# Minibinder variants against ribosomal protein uL10

The target was large ribosomal subunit protein uL10 from Amygdalobacter.

Target sequence: MPSSKAFESKQAVVNELKELFSNAETIVLADYRGLTVEQDTEMRKALRENGVSYHIYKNRLAKIAAKEAGLEGLCDLLQGPTAFAISNEDAVAPARLLKQYNEKFKLPVLKGGANAGVVLSVDKIKELANIPDMTTLRTKLAYSLVSPITKLAMTLKAVSEKQGEAAPETASAPEA

Starting 70-residue binder: PDLDWLWEEYAELLDLFEEYVDEGDPEYERIYRRFKKFNSLLIKAEDDDEYFYEAWEAYEYLKAMLEEAQ

This is the structural model for those sequences.
Amino acid sequence: MPSSKAFESKQAVVNELKELFSNAETIVLADYRGLTVEQDTEMRKALRENGVSYHIYKNRLAKIAAKEAGLEGLCDLLQGPTAFAISNEDAVAPARLLKQYNEKFKLPVLKGGANAGVVLSVDKIKELANIPDMTTLRTKLAYSLVSPITKLAMTLKAVSEKQGEAAPETASAPEA
Amino acid sequence: PDLDWLWEEYAELLDLFEEYVDEGDPEYERIYRRFKKFNSLLIKAEDDDEYFYEAWEAYEYLKAMLEEAQ
């Protein structure tokens, strides 16, 4: 079958990636080295069953596609062998599933990704992974619109219970 | 080519294997066993460079097997 990914030219791979990046709701990058064949195939099956595209692309080709799709910030994450878990619909599934397998097997190691056209650090992808579905995400967005004061109060209470030191009331802080 | 390149080839060959070789194929178990050998040598090579050439040999053998299975 001549249309398989294994037989595609480099330009065809870049074009495929560019389309994937442009249409993606969420992209998660991971380092898969060290997974046994059994673990890797189990993980790939789970991703496939949840509508998450999972493939390996050469970093040089992925950098070209990322620049052309307006995701240049991904280029900094493309160091070493990289797998791409991509979903067009479920904003959380790629992050959730890869994090679940990292917890189960200690691999793959998350590198970061992108959501809704915004490049995210590995820490932000891990936070995204904790959100179970779109209903929860919509609820969290509504909460974020309610009050920055509520977020500050929760942070202040947590710090107070832990240490009892100076209250963090200085200049407006970036988001947690 | 280095060990990172070989890891990328492993992952591409695994993708090819899943696409072209069904679990019911008579060659499935034979190819799968060779993937396990290649994978284990890659993991060893991360800790000990002496395994790189063994991993490369396993790669060449597996690549030939998959090309014949197409």
């Amino acid at each position: 079958m001549p249309s398989s990914k294994a037989f595609e030219s480099k330009q065809a791979v870049v074009n495929e990636l560019k389309e994937l990046f442009s249409n993606a709701e969420t992209i998660v990058l991971a380092d898969y080295r060290g997974l046994t064949v059994e673990q890797d195939t189990e993980m790939r099956k789970a991703l496939r069953e949840n509508g998450v595209s999972y493939h390996i692309y050469k970093n040089r080709l992925a950098k070209i596609a990322a620049k052309e799709a307006g995701l240049e910030g991904l280029c900094d994450l493309l160091q070493g062998p990289t797998a791409f878990a991509i979903s067009n619909e479920d904003a959380v599934a790629p992050a959730r599933l890869l994090k679940q397998y990292n917890e189960k097997f200690k691999l793959p190691v998350l590198k970061g990704g992108a959501n809704a056209g915004v490049v995210l650090s590995v820490d932000k992808i891990k936070e995204l992974a904790n959100i179970p579905d779109m209903t929860t995400l919509r609820t969290k967005l509504a909460y974020s619109l309610v009050s920055p004061i509520t977020k500050l109060a929760m942070t202040l209470k947590a710090v107070s219970e832990k240490q009892g030191e100076a209250a963090p009331e200085t200049a407006s802080a970036p988001e947690a | 080519p280095d060990l990172d390149w070989l890891w990328e080839e492993y992952a591409e060959l695994l993708d090819l294997f899943e696409e072209y070789v069904d679990e019911g194929d008579p060659e499935y178990e034979r190819i799968y066993r060779r993937f396990k050998k290649f994978n284990s040598l890659l993991i060893k090579a991360e800790d000990d460079d002496e395994y790189f050439y063994e991993a490369w040999e396993a790669y060449e053998y597996l690549k030939a097997m998959l090309e014949e299975a197409q």

All structures and binding changes described here were computed predictions, with nothing measured experimentally.

1. The D4M/W5G/N39I variant's predicted affinity for the target fell sharply. In the starting binder, D4 formed a salt bridge with target R33, W5 grazed target K58, and N39 hydrogen-bonded to the backbone of target L35. The variant could not be placed reliably on the target. Losing those polar anchors, or loosening helix 1 with glycine, may have been responsible. The starting design remained the running best.

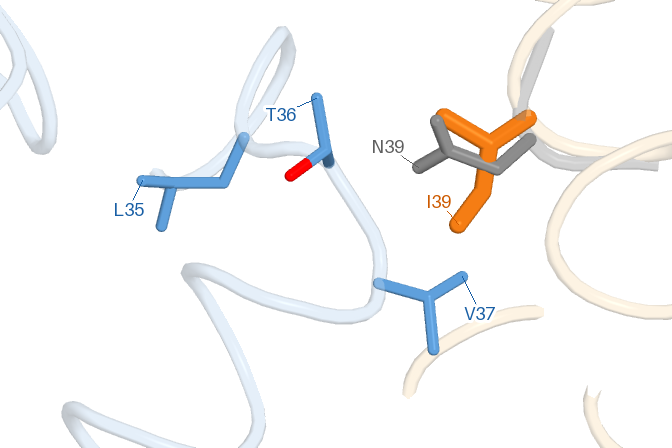
N39I near target L35, T36 and V37, with the variant overlaid on the earlier pose (old side chain gray, new one orange, target residues blue). The close-ups each come from a single predicted structure, whose polar contacts are dashed; only those that persist from model to model count as bonds in the text.

2. Scoring E46M suggested better binding to the target. The glutamate in binder helix 2 had hardly reached target R33, whereas methionine packed against it, probably finding nonpolar surface along the arginine's stem. Binder N39 also gained a hydrogen bond to the target V37 backbone, while binder W7 lost contact with target P81. This variant became the running best.

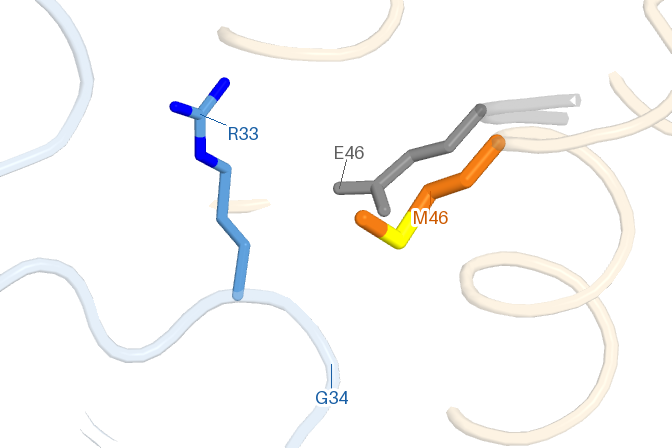
E46M beside target R33 and G34.

3. With E12A/L14F/D15A, the complex was predicted to form much less readily. The alanines removed salt bridges from binder E12 to target K58 and from binder D15 to target R44, along with D15's hydrogen bond to target H55. Binder F14 kept the leucine's contacts and reached target V37, but binder F35 lost its own contact there. The missing polar bonds were a plausible cause, though no mutation was tested alone. All three were discarded.

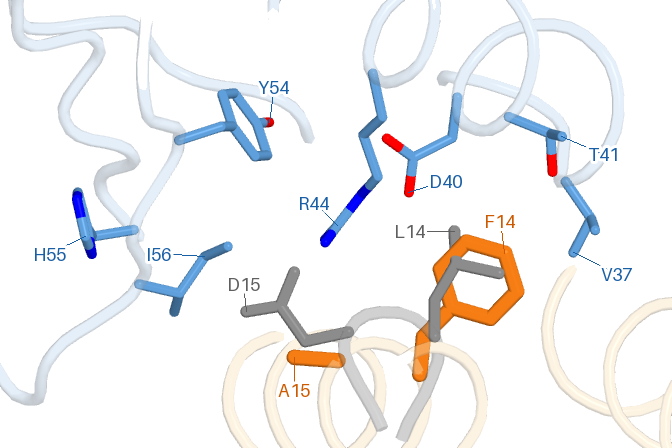
L14F and D15A among target V37, D40, R44, H55 and their neighbours.

4. The N39D variant's predicted affinity decreased, and it was set aside. Aspartate kept the hydrogen bond to the target V37 backbone but lost the one to L35, as well as the packing against V37. Binder M46 also came away from target R33. Asparagine can both donate and accept hydrogen bonds, so this stretch of target backbone probably needed the donor that aspartate lacks.

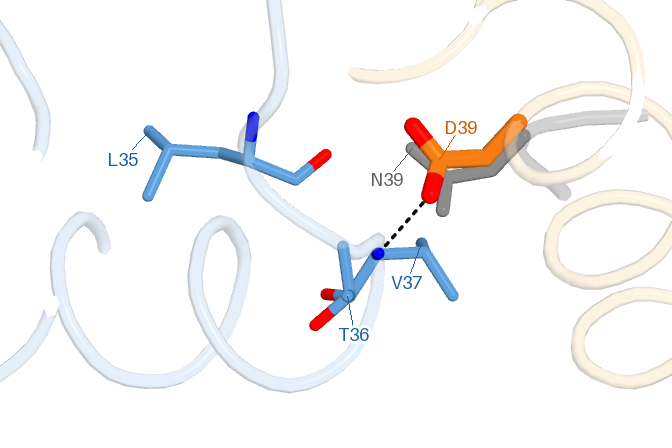
N39D against target L35, T36 and V37.

5. Scoring E8D/I43E/M46L suggested far poorer binding. The shorter D8 on binder helix 1 lay against target I56 and K58 without the glutamate's salt bridge. On helix 2, E43 traded packing on target G34 and T36 for a hydrogen bond to the G34 backbone, and L46 only brushed target R33. Binder W7 and N39 lost contacts with the same loop, suggesting a generally looser fit there. The running best was unchanged.

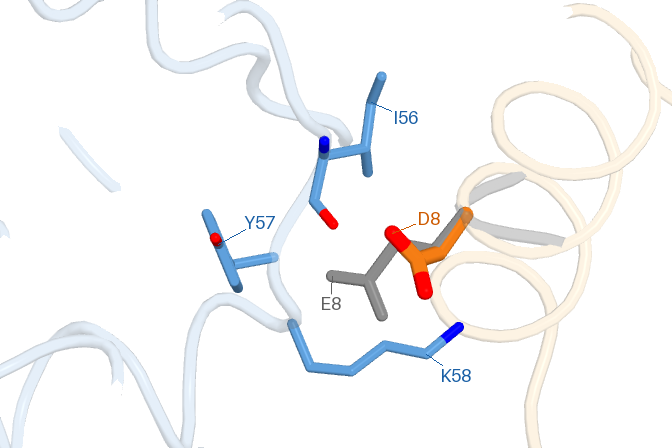
E8D near target I56, Y57 and K58, with the old binder overlaid on the new pose.

6. The binder carrying Y10I/L14N/E18K was predicted to form its complex much less readily and was dropped. Along binder helix 1, Y10 had rested on target V37, L14 had packed against target D40 and R44, and E18 had paired with target R48. No dependable pose emerged for the variant. Reduced nonpolar packing and a lysine facing an arginine could both have contributed.

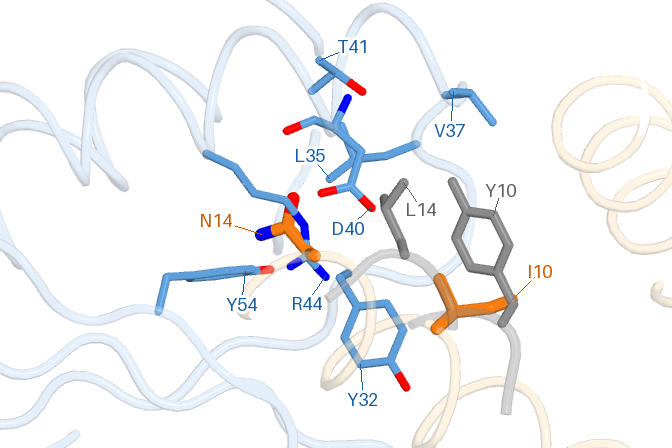
Y10I and L14N near target V37, D40 and R44, with the variant overlaid on the earlier pose.

7. The M46V variant's modelled affinity decreased. Valine made no lasting contact with the target, and binder N39 lost its hydrogen bond to the target V37 backbone. The short, branched side chain apparently could not span the gap to target R33, so methionine stayed.

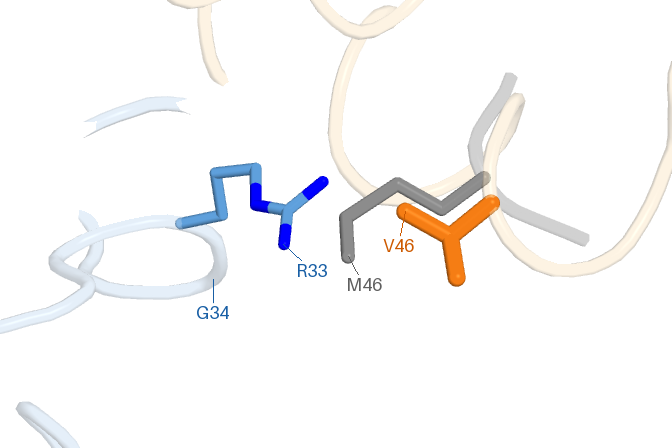
M46V beside target R33 and G34.

8. Scoring Y10W suggested poorer binding. Tryptophan kept the tyrosine's contact with target V37 and added target Y32 and D40. However, binder L14 lost its packing on target R44, binder F35 lost target V37, and binder E18 ended up near the like-charged target D40. The larger ring seemed to gain contacts at its neighbours' expense, and tyrosine was retained.

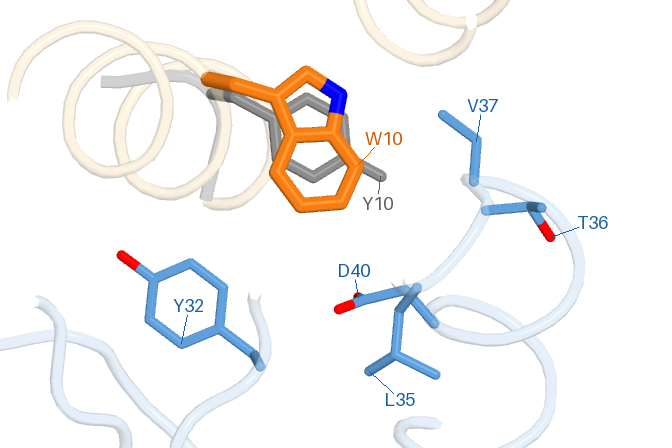
Y10W among target Y32, V37 and D40.

9. With E8K, complex formation was predicted to be far less favourable. Binder E8 had paired with target K58 and packed on P81. The lysine did neither, making only a backbone hydrogen bond with target Y32, and binder E9 also lost its salt bridge to K58. Repulsion between the two lysines was a likely explanation. The mutation was not kept.

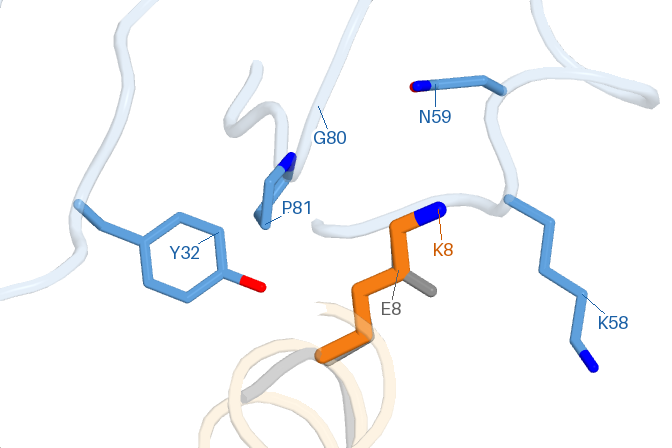
E8K near target Y32, K58 and P81.

10. The F35M variant's predicted affinity increased, making it the running best. Both phenylalanine and methionine packed against target V37 from binder helix 2, so the contacts did not explain the gain. The flexible methionine may simply have fitted the valine more closely than a rigid ring could.

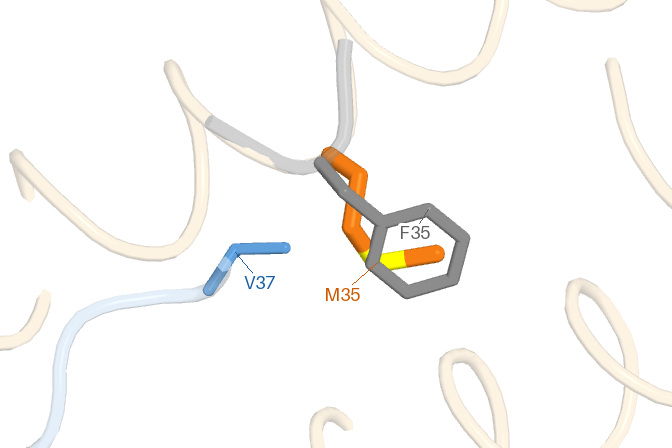
F35M against target V37.

11. Scoring E8L suggested essentially unchanged binding. Leucine stayed on target P81 but gave up the glutamate's contact with I56, and the salt bridges from binder positions 8 and 9 to target K58 disappeared. Meanwhile, binder Y10 gained a hydrogen bond to target D40 and binder K36 packed against target E38. The salt bridges thus looked dispensable, which pointed to the added positive charge as the problem in E8K. The running best kept E8.

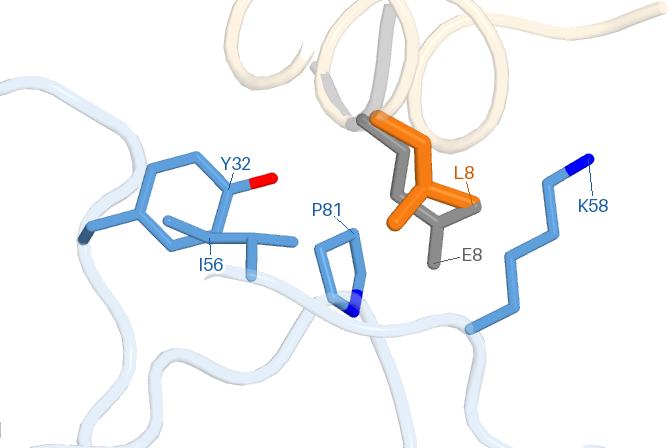
E8L near target Y32, I56, K58 and P81.

12. With A11G, the complex was predicted to form about as readily as before. The binder's alanine had nestled against target Y32 and I56, which glycine only skimmed. Binder E12 gained a salt bridge with target K58, and binder D15 swapped its hydrogen bond to target H55 for one to the I56 backbone. These adjustments may have offset the missing methyl group. Alanine was retained.

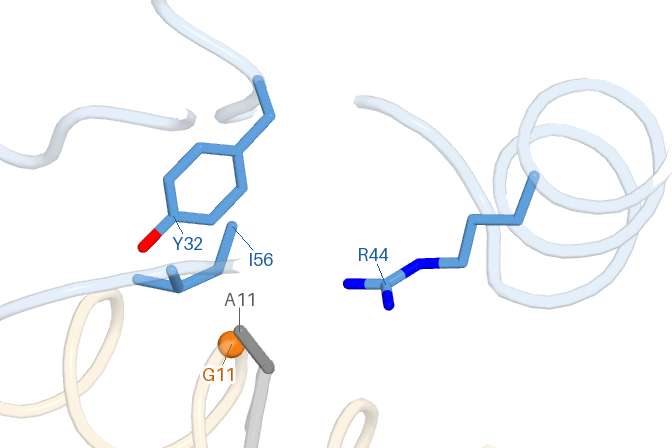
A11G facing target Y32, R44 and I56.

13. The E8V/D15E/I43R variant's predicted affinity increased. Binder V8 packed against target I56, K58 and P81, without the glutamate's salt bridge. Binder E15 kept the hydrogen bond to target H55 but not the salt bridge to R44, and binder R43 touched target G34 but no longer T36. Binder E9's salt bridge and N39's bond to the target V37 backbone were also lost. Valine may have suited this largely nonpolar patch, but the contacts gave no clear explanation and no single mutation could be credited. All three entered the running best.

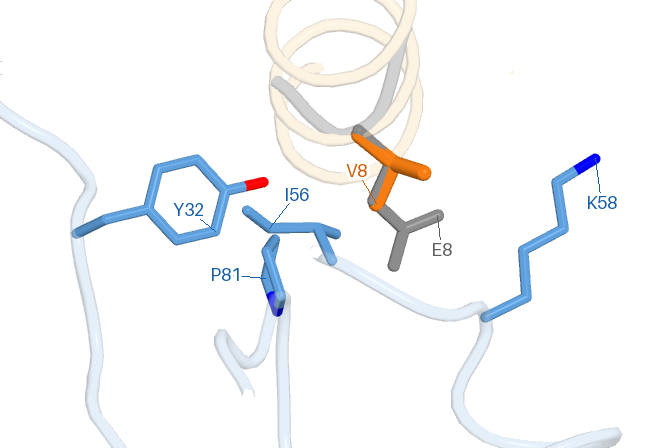
E8V among target Y32, I56, K58 and P81.

14. Scoring the binder mutation Y32F suggested little change in binding. Phenylalanine on helix 2 preserved the packing against target V37 and also touched target E38. The hydroxyl therefore appeared to contribute little, and the running best kept its tyrosine.

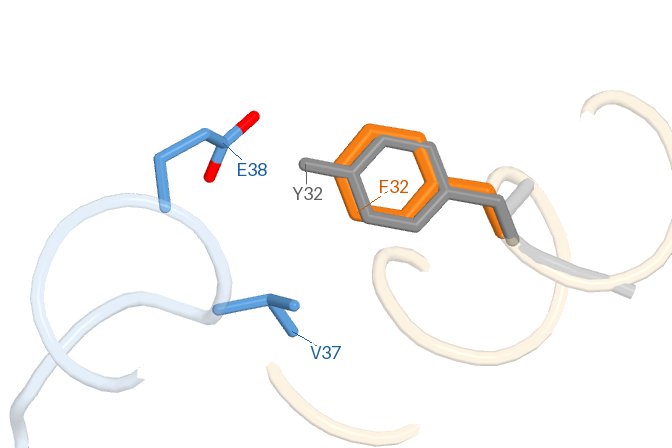
Binder Y32F beside target V37 and E38.

15. With D4E/W7L/A11S, the complex was predicted to form far less readily, and no trustworthy pose was found. Binder W7 had lain across target Y32, R33, G34 and P81, flanked by D4's salt bridge to target R33 and A11's packing on target Y32 and I56. Leucine could hardly cover as much surface as tryptophan, making it a plausible cause, although the mutations were not separated. None was carried forward.

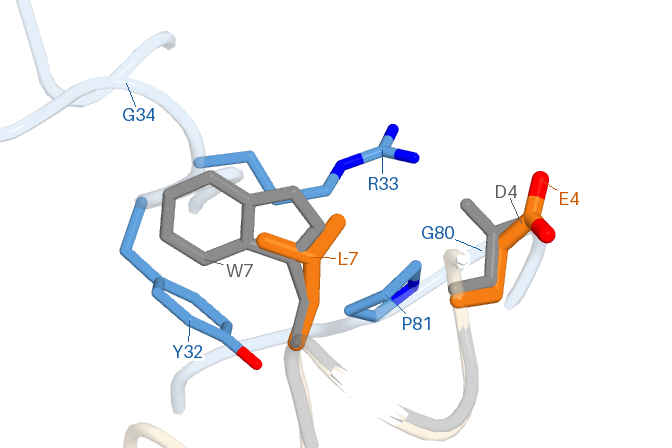
W7L and D4E near target Y32, R33, G34 and P81, with the variant overlaid on the earlier pose.

The best design overall was variant 13, which carried E8V/D15E/F35M/I43R/E46M relative to the start. It was predicted to bind far better than the starting design, with a confidently modelled interface.

Final sequence: PDLDWLWVEYAELLELFEEYVDEGDPEYERIYRRMKKFNSLLRKAMDDDEYFYEAWEAYEYLKAMLEEAQ

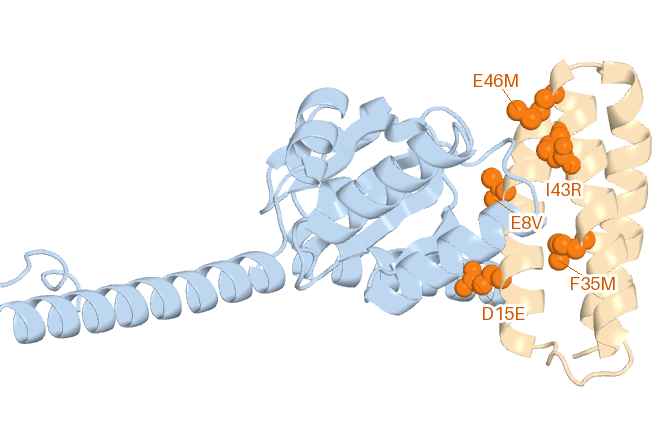
The final complex, with the target in pale blue, the binder in pale orange and the side chains that differ from the start as orange spheres.

The predictions favoured a binder that gripped the target's Y32–V37 loop region with two helices. On binder helix 1, W7 covered target Y32, R33, G34 and P81, with a small residue at position 11 beside it and L14 against target D40 and R44. Binder Y10, Y32, M35 and K36 surrounded target V37, where methionine was preferred to phenylalanine at 35 and either tyrosine or phenylalanine served at 32. Binder position 39 favoured an amide able to hydrogen-bond with the target backbone, and position 46 a long nonpolar side chain that reached target R33. Position 8 accepted glutamate or an aliphatic residue, with valine in the best design.

Around this core, binder D4, E15, E18 and K36 made polar contacts with target R33, H55, R48 and E38, respectively. The predictions argued against lysine at binder position 8, tryptophan at 10, aspartate at 39 and valine at 46. Variants that replaced W7 or L14, or removed the acid at position 4, 15 or 18, also fared badly, but only in combinations, so the need for each of those residues remained an inference.